A tyrosine flanked by two aspartates sits in a loop of the target, a CdiI immunity protein domain-containing protein from Pseudomonas. It offers a binder an aromatic face to lie against and a hydroxyl group to hydrogen-bond with, while its neighbors add negative charge. The binder here is a helical minibinder of 80 residues. All the structures and binding outcomes that follow come from computation, and none has been measured.

Target sequence: MLKHPFLNKPYQPKFRHFLSPFDIYDREETLGEIFTTYNINHKRDREKLIKKYIIDKSTDLNYRHRKLLVDTLGDALEDETYDFSQALNQAPGFYCSLPWGWSDMEDPRGFFEDIYRMTNEWWKDDLQKASLEDPSTW

Starting binder sequence: SVDEFFENWKKIAKKAEDKEALVDKLTRFKHFEDFSKDEKKLVLDEANKYESIEEVRDFVFNDKEGFENLRQRLRRLRSR

Structure prediction before any mutation:
């Protein structure tokens, strides 16, 4: 079983984990202020944020982690009735302090669709490499 | 600072639903990102000793000598 990057346990990603780079906890005066310069309801700004903070950010995720994480989002998007605003809720089970105003963004499903499209584009080689393998053997 | 990191650890241990959520949050603190490989290992090894968020809370809030000892060990690494 593929291990979690930081824990000695199986990796079990949730698509909400794509939001972790936007966590402003302990960074309100720096990262939080930077995010106020973007309009999360504007498509170009969404793409800039996704590119800079999800795609380009150095992570401890290898190509197998990326594949599993992306697949969780793909699976969630297949449910056309799922309300993606629920993924922005800061309920106890998801401990991420989102930038101010993001929990009320317009078209939250569209934001996650953009994440899915852009990770498939920019992580294409990693995802293809993983797709040639059987996850049960990881 | 080391002290800020440990105060934040207490805060998220109180709120986090499970150990995975706690560790994910810890690794996103600005101070953690500035830690060296050895400093990160010290923190993560301690977090991995516990099976549940309840055991982590017990360490953080009830094992004051152990928690303070970890803080001093991290300070020692940071000062090198």
């Amino acid at each position: 079983m593929l291990k979690h990057p930081f824990l000695n346990k199986p990796y079990q990603p949730k698509f909400r984990h794509f939001l972790s780079p936007f966590d402003i906890y302990d960074r309100e005066e720096t990262l939080g202020e930077i995010f106020t310069t973007y309009n999360i309801n504007h498509k170009r700004d969404r793409e800039k944020l996704i590119k800079k903070y999800i795609i380009d950010k150095s992570t401890d995720l290898n190509y197998r982690h990326r594949k599993l994480l992306v697949d969780t989002l793909g699976d969630a998007l297949e449910d056309e009735t799922y309300d993606f605003s629920q993924a922005l809720n800061q309920a106890p089970g998801f401990y991420c302090s989102l930038p101010w105003g993001w929990s009320d963004m317009e078209d939250p499903r569209g934001f996650f669709e953009d994440i899915y499209r852009m990770t498939n584009e920019w992580w294409k080689d990693d995802l293809q490499k993983a797709s040639l393998e059987d996850p049960s053997t990881w | 600072s080391v002290d800020e990191f440990f105060e934040n650890w207490k805060k998220i241990a109180k709120k986090a639903e499970d150990k995975e959520a706690l560790v994910d949050k810890l690794t996103r603190f600005k101070h953690f990102e500035d830690f060296s490989k050895d400093e990160k290992k010290l923190v993560l090894d301690e977090a991995n000793k516990y099976e549940s968020i309840e055991e982590v809370r017990d360490f953080v809030f009830n094992d004051k000598e152990g928690f303070e000892n970890l803080r001093q060990r991290l300070r020692r690494l940071r000062s090198r």

In the starting complex, binder helix 1 lies against that tyrosine, target Tyr25. Helix 2 reaches target residues from His4, Phe6 and Leu7 across to Asp23, helix 3 meets target Arg27, and helix 4 touches the target loop from Phe6 to Asn8. Each mutant is made from the working design, the best sequence so far, and is compared with it.

If the binder is given E20Q and R28H, it will likely bind the target less well. Both positions are in helix 2. Binder Glu20 starts with a salt bridge to target Lys9, while binder Arg28 pairs with target Asp23 and hydrogen-bonds to the backbone of Tyr95. Glutamine is neutral and histidine mostly so, which suggests that lost charge pairing is the cost. The mutant has no reliable modelled structure, however, and neither mutation can be blamed alone.

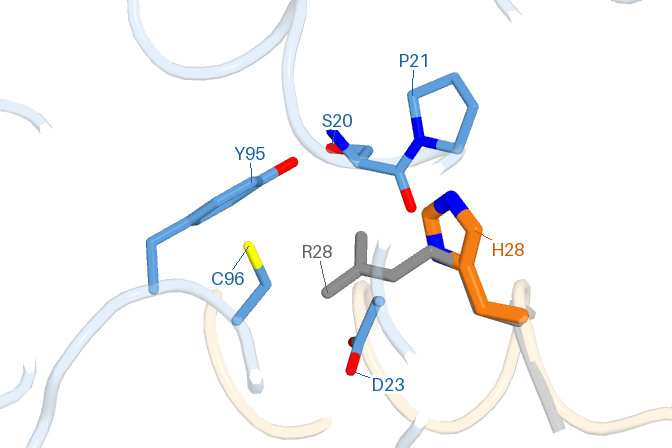
R28H near target Ser20, Pro21, Asp23, Tyr95 and Cys96, with the old side chain in gray, the new one in orange and target residues in blue. Dashes in these pictures mark polar contacts in a single prediction; some don't hold up in repeat predictions, and the text doesn't count them.

In simulations of the complex, the K30E mutant binds about as favorably as the working design. Binder Lys30, in helix 3, rests against target Arg27. A glutamate might be expected to suit that positive neighbor better, but no advantage appears, and the mutant's placement is too uncertain to say why. Ties leave the working design unchanged, so lysine stays.

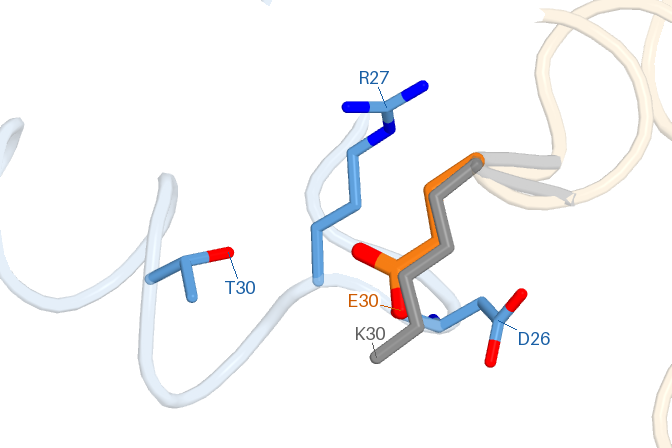
K30E laid onto the earlier design's pose, near target Asp26, Arg27 and Thr30.

Modeling suggests that, with I12L, the binder retains its affinity for the target. Binder Ile12, in helix 1, lies against target Tyr25. Leucine is a hydrophobic side chain of the same size and could plausibly cover the ring too, although its own contacts cannot be assigned with confidence. Isoleucine is kept.

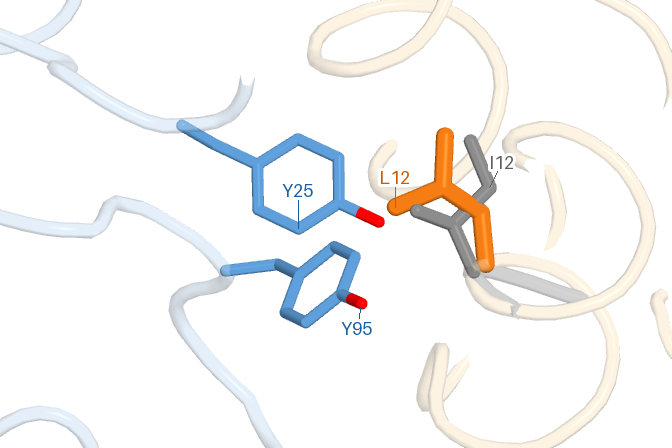
I12L laid onto the earlier design's pose, beside target Tyr25 and Tyr95.

According to the prediction, K19M makes the binder far better at holding the target. Binder Lys19, in helix 2, only grazes target Leu7, whereas methionine settles against it. Binder Val23 also gains contact with target Phe6. Methionine is long and flexible like lysine but has no charge to keep in water, which probably suits it to this hydrophobic patch. K19M enters the working design.

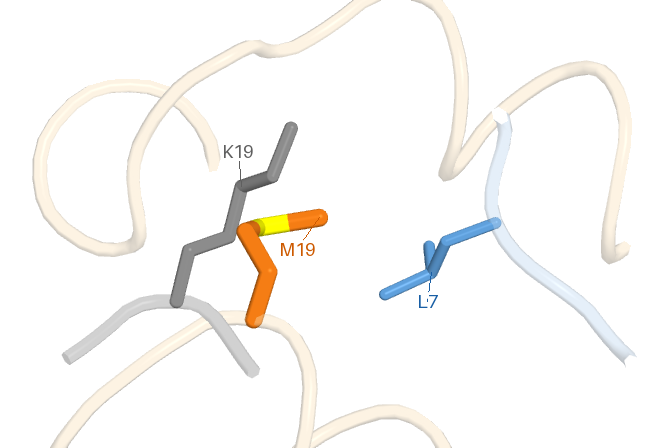
K19M beside target Leu7.

Predicted binding by the A21G mutant resembles that of the working design. Binder Ala21, in helix 2, makes only marginal contact with target Tyr95, and glycine makes no lasting contact with the target. The methyl group seems to contribute little at this stage, and the mutation is not adopted.

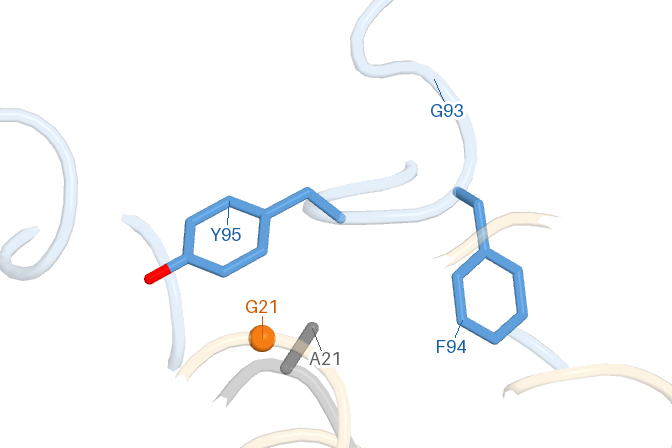
A21G near target Gly93, Phe94 and Tyr95.

The binder is altered by K25F and E33Q, and its modelled grip on the target loosens greatly. Binder Lys25, in helix 2, forms a salt bridge with target Asp23, leans on target Tyr95 and hydrogen-bonds to its backbone. Phenylalanine touches Asp23 but can make neither polar interaction. In helix 3, binder Glu33, here paired with target Lys57, becomes a glutamine with no stable partner. An uncharged ring against a carboxylate is a likely cause of the loss, though the paired mutation leaves that unproven. Both are dropped.

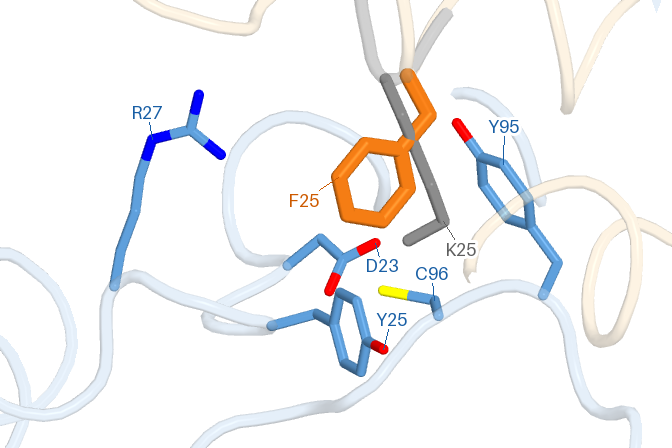
K25F among target Asp23, Tyr25, Arg27, Tyr95 and Cys96.

Given F29L, the binder will likely bind the target far better. Binder Phe29, in the loop between helices 2 and 3, only brushes target Arg27 in the working design. Leucine instead nestles against target Tyr25 and Asp26. Elsewhere, binder Asn8 gains packing against target Tyr25, binder Lys15 reaches target Tyr95, and binder Glu17 shifts from target Gly93 to Pro92. The smaller, branched side chain appears to fit this loop better than a rigid ring, so more bulk need not mean more contact. F29L is carried forward with K19M.

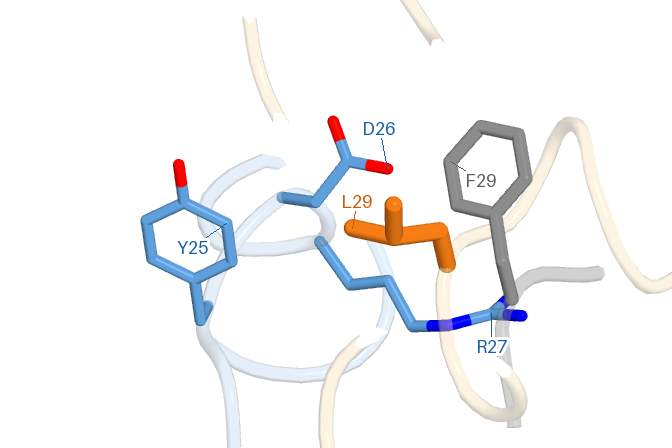
F29L beside target Tyr25, Asp26 and Arg27.

In simulations, the N48V mutant binds much less favorably than the working design. Binder Asn48, in helix 4, hydrogen-bonds to the backbone of target Phe6 and Asn8 while touching Leu7. Valine keeps the Leu7 contact but has no amide for those bonds. Even beside a hydrophobic patch, then, a polar residue can be valuable, probably because the target's exposed backbone needs partners. Asparagine stays.

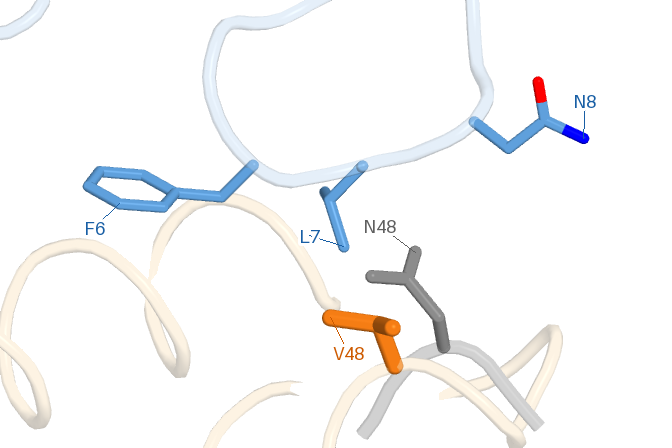
N48V against target Phe6, Leu7 and Asn8.

Modeling suggests that E33S leaves the binder's affinity about where it was. Binder Glu33 now forms a salt bridge with target Arg27, and serine replaces it with a hydrogen bond to the same residue. Binder Arg28 also gains a hydrogen bond to the backbone of target Ser20. A negative charge at position 33 thus seems dispensable, but with nothing gained, the working design keeps glutamate.

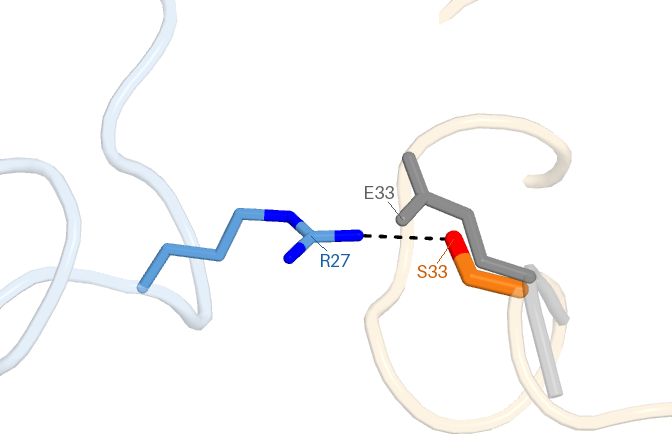
E33S beside target Arg27.

According to the prediction, N8R and R28N together make the binder worse at holding the target. In helix 1, binder Arg8 gives up the asparagine's hydrogen bond to target Tyr25 and gains a salt bridge with target Asp26. At binder position 28, asparagine keeps the backbone hydrogen bond to target Arg27 and adds a bond to Lys57, but loses the arginine's packing against target Ser20 and Pro21. The salt bridge from binder Glu20 to target Lys9 also disappears. The new polar contacts apparently fail to repay these losses, and the pair is set aside.

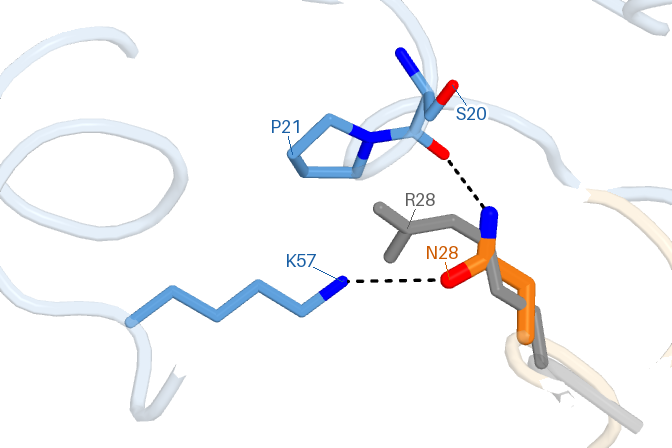
R28N near target Ser20, Pro21 and Lys57.

Computed binding by the mutant with E17L and D18F trails far behind that of the working design. In the loop before helix 2, binder Glu17 rests on target Pro92, and binder Asp18 skims target Pro92 and Gly93. Two hydrophobic side chains may be poorly suited to a loop that carried two charges, but no dependable structure of the mutant is available to explain the result. Both acidic residues stay.

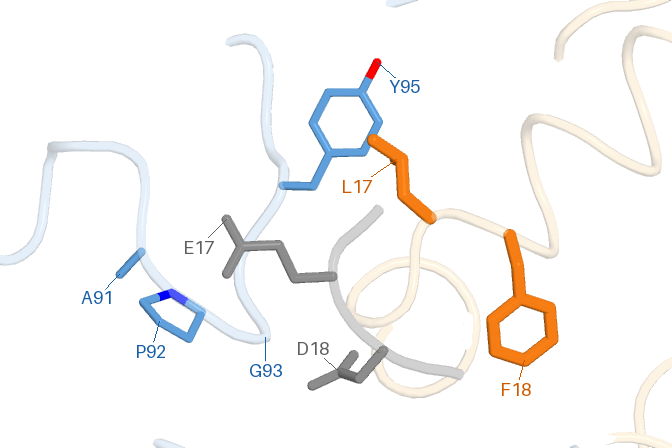
E17L and D18F laid onto the earlier design's pose, near target Ala91, Pro92, Gly93 and Tyr95.

The binder is altered by E17K and R28H, which loosens its predicted grip. Binder Lys17 loses the glutamate's contact with target Pro92 and hardly reaches Gly93. Binder His28 keeps target Ser20 and the backbone bond to Arg27, but lets go of Pro21. The mutant is rejected. Each replacement of binder Arg28 has now accompanied a loss, which hints that its reach or charge matters, although a second mutation is present every time.

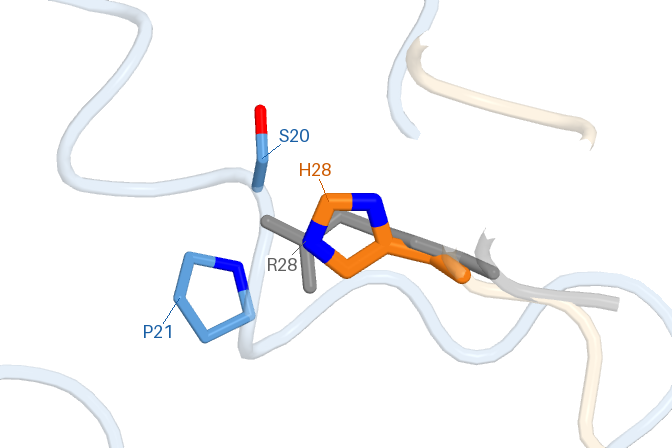
R28H beside target Ser20 and Pro21.

If the binder is given A16S, it will likely bind no differently. Binder Ala16, in the loop after helix 1, is at the very edge of contact with target Tyr95, and so is serine. The added hydroxyl finds no hydrogen-bond partner on the target, which fits the neutral result. Alanine remains.

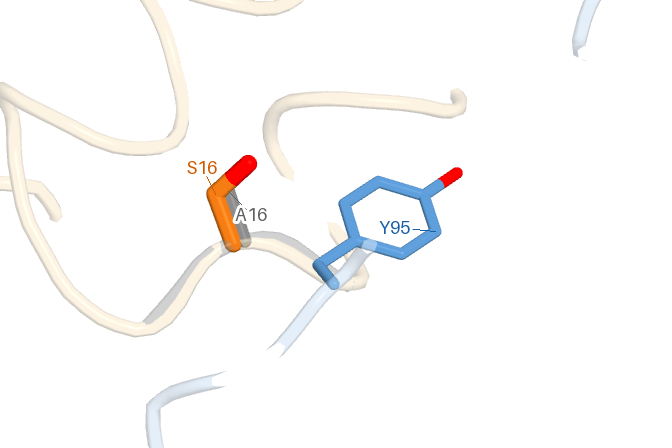
A16S near target Tyr95.

In the simulated complex, the E33D mutant binds about as favorably as the working design. Aspartate is one methylene shorter than binder Glu33 yet still forms the salt bridge with target Arg27, perhaps because arginine is flexible enough to adjust. As with serine, the position tolerates a shorter polar residue, and the working design is unchanged.

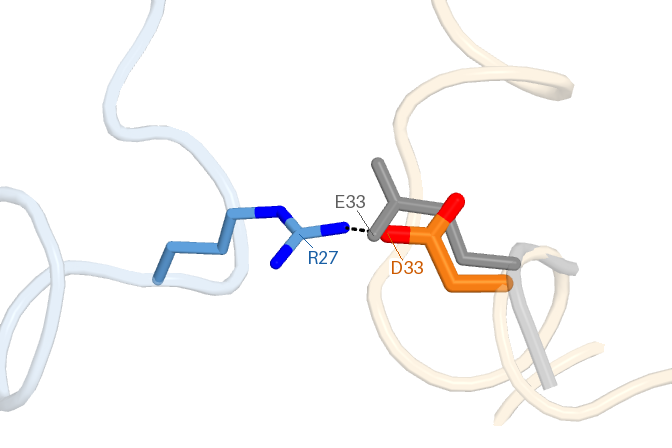
E33D beside target Arg27.

Modeling suggests that the binder keeps its affinity upon D18S. Binder Asp18 has only glancing contact with target Pro92 and Gly93, and serine has none that persists. The mutation is not adopted, but it suggests that losing this charge does not by itself explain the poor showing of E17L with D18F.

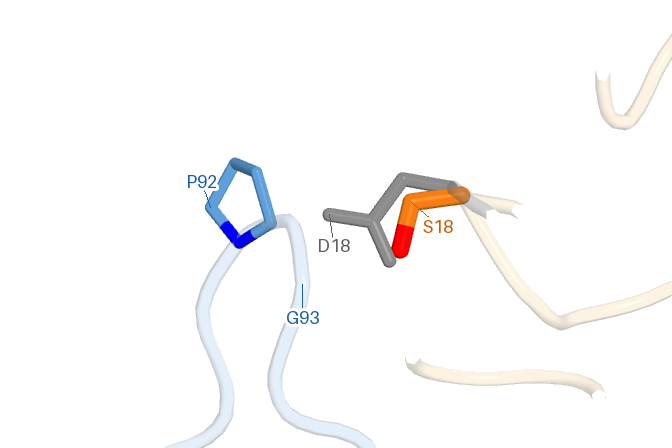
D18S near target Pro92 and Gly93.

According to the prediction, K25A with K30L makes the binder far worse at holding the target. Binder Lys25 lies along target Asp23, Tyr25 and Tyr95, with a salt bridge to the aspartate and a hydrogen bond to the Tyr95 backbone. Binder Lys30 touches target Asp26 and bonds to it through its own backbone. The mutant cannot be placed reliably, so any explanation is an inference: leucine could in principle keep a backbone bond, whereas alanine has neither the length nor the charge to stand in for Lys25. Both lysines are kept.

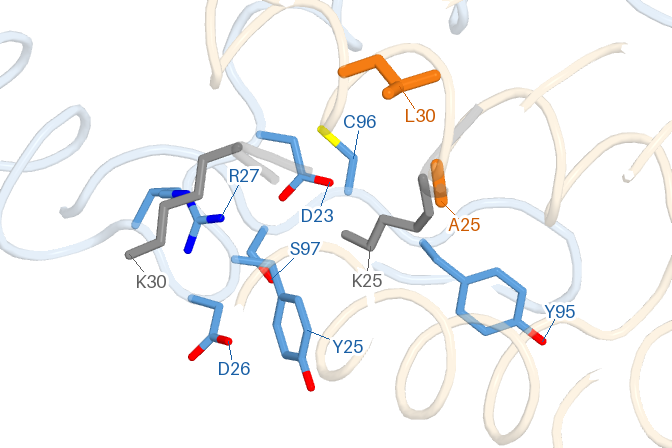
K25A and K30L laid onto the earlier design's pose, among target Asp23, Tyr25, Asp26, Arg27 and Tyr95.

Predicted binding by the mutant with D24S and A47I surpasses that of the working design. In helix 2, binder Asp24 hydrogen-bonds to target Ser20, while serine lies against target Tyr95 instead. In helix 4, binder Ala47 has no consistent contact, and isoleucine just reaches target Leu7. Binder Ile12 and Lys15 now meet target Phe94, and binder Glu17 bonds to the backbone of target Gly93, at the expense of some earlier packing. A small neutral residue at position 24 may let this target loop settle more comfortably, but the credit cannot be divided. Both mutations join the working design.

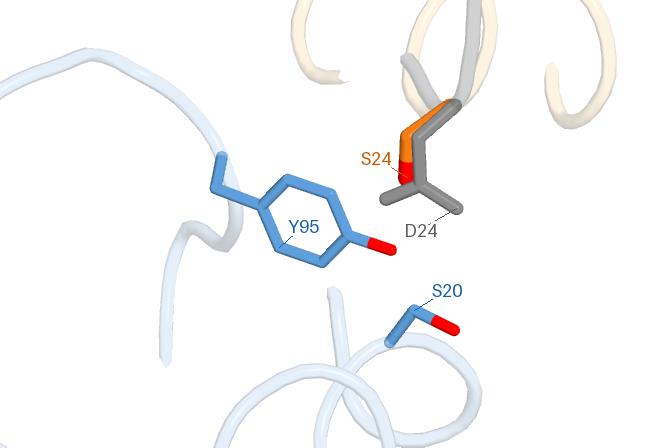
D24S with target Ser20 and Tyr95.

The binder is altered by V23L, and its computed grip becomes much looser. Binder Val23, in helix 2, sits against target Leu7. Leucine touches target His4 and Phe6 as well, but binder Glu20 loses its packing against target Leu7, and binder Asn48 its packing against target Asn8. The larger side chain may wedge the target loop away from its other partners, so that touching more residues gives a poorer fit. Valine stays.

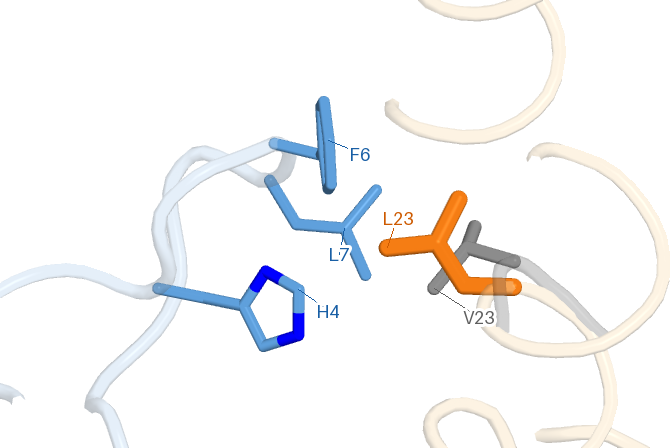
V23L against target His4, Phe6 and Leu7.

If the binder is given A21M and L29N, it will likely bind the target worse. Binder Met21 contacts target Tyr95, as alanine does in the working design. Binder Asn29, however, gives up the leucine's packing against target Tyr25 and scarcely meets Asp26. Binder Asn8 moves its hydrogen bond from target Tyr25 to Asp26, and binder Ile12 and Lys15 lose target Phe94. Uncovering Tyr25 is a plausible cause, though the methionine may contribute. Neither mutation is kept.

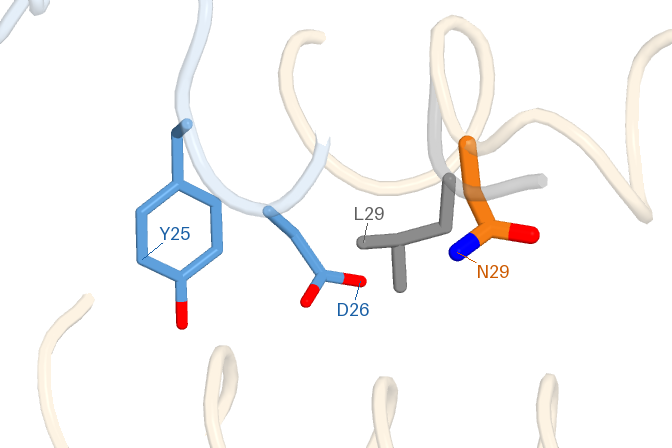
L29N beside target Tyr25 and Asp26.

The best design of the series carries K19M, D24S, F29L and A47I. It is predicted to bind far better than the starting binder, and its interface is modelled with confidence.

Final binder sequence: SVDEFFENWKKIAKKAEDMEALVSKLTRLKHFEDFSKDEKKLVLDEINKYESIEEVRDFVFNDKEGFENLRQRLRRLRSR

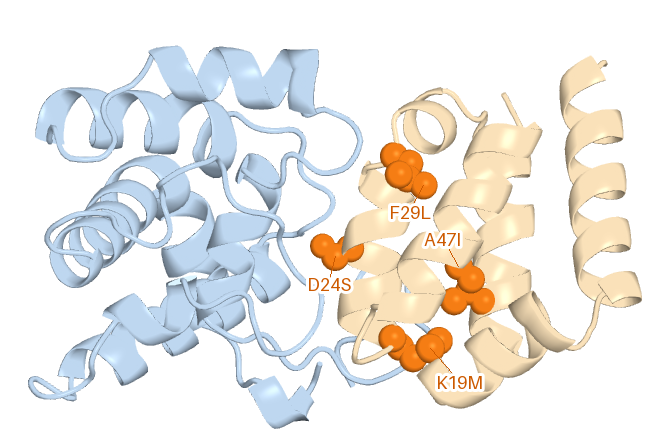
The whole final complex, with the target in pale blue, the binder in pale orange and the side chains that differ from the start as orange spheres.

Around target Phe6 and Leu7, the predictions favor hydrophobic side chains of well-matched size. Binder position 19 does much better with methionine than lysine, and position 23 with valine than leucine, while binder Thr27 and Leu44 cover Phe6. Position 48 favors asparagine, which can bond to the target backbone. Around target Tyr25, the favored arrangement is leucine at binder position 29, supported by binder Asn8 and Ile12, with the long, positive Lys25 and Arg28 of the binder reaching toward target Asp23. The case for those two basic residues rests on double mutants, as does the case for binder Ser24 and Ile47.

Binder positions 16, 18, 21 and 33 accept the small or polar substitutions tried singly, and I12L and K30E are likewise neutral. What the predictions advise against is extra bulk at position 23, phenylalanine at 29 and loss of the amide at 48. Less certainly, they also disfavor replacing Lys25 or Arg28, putting a polar residue at 29, and making the loop at positions 17 and 18 hydrophobic.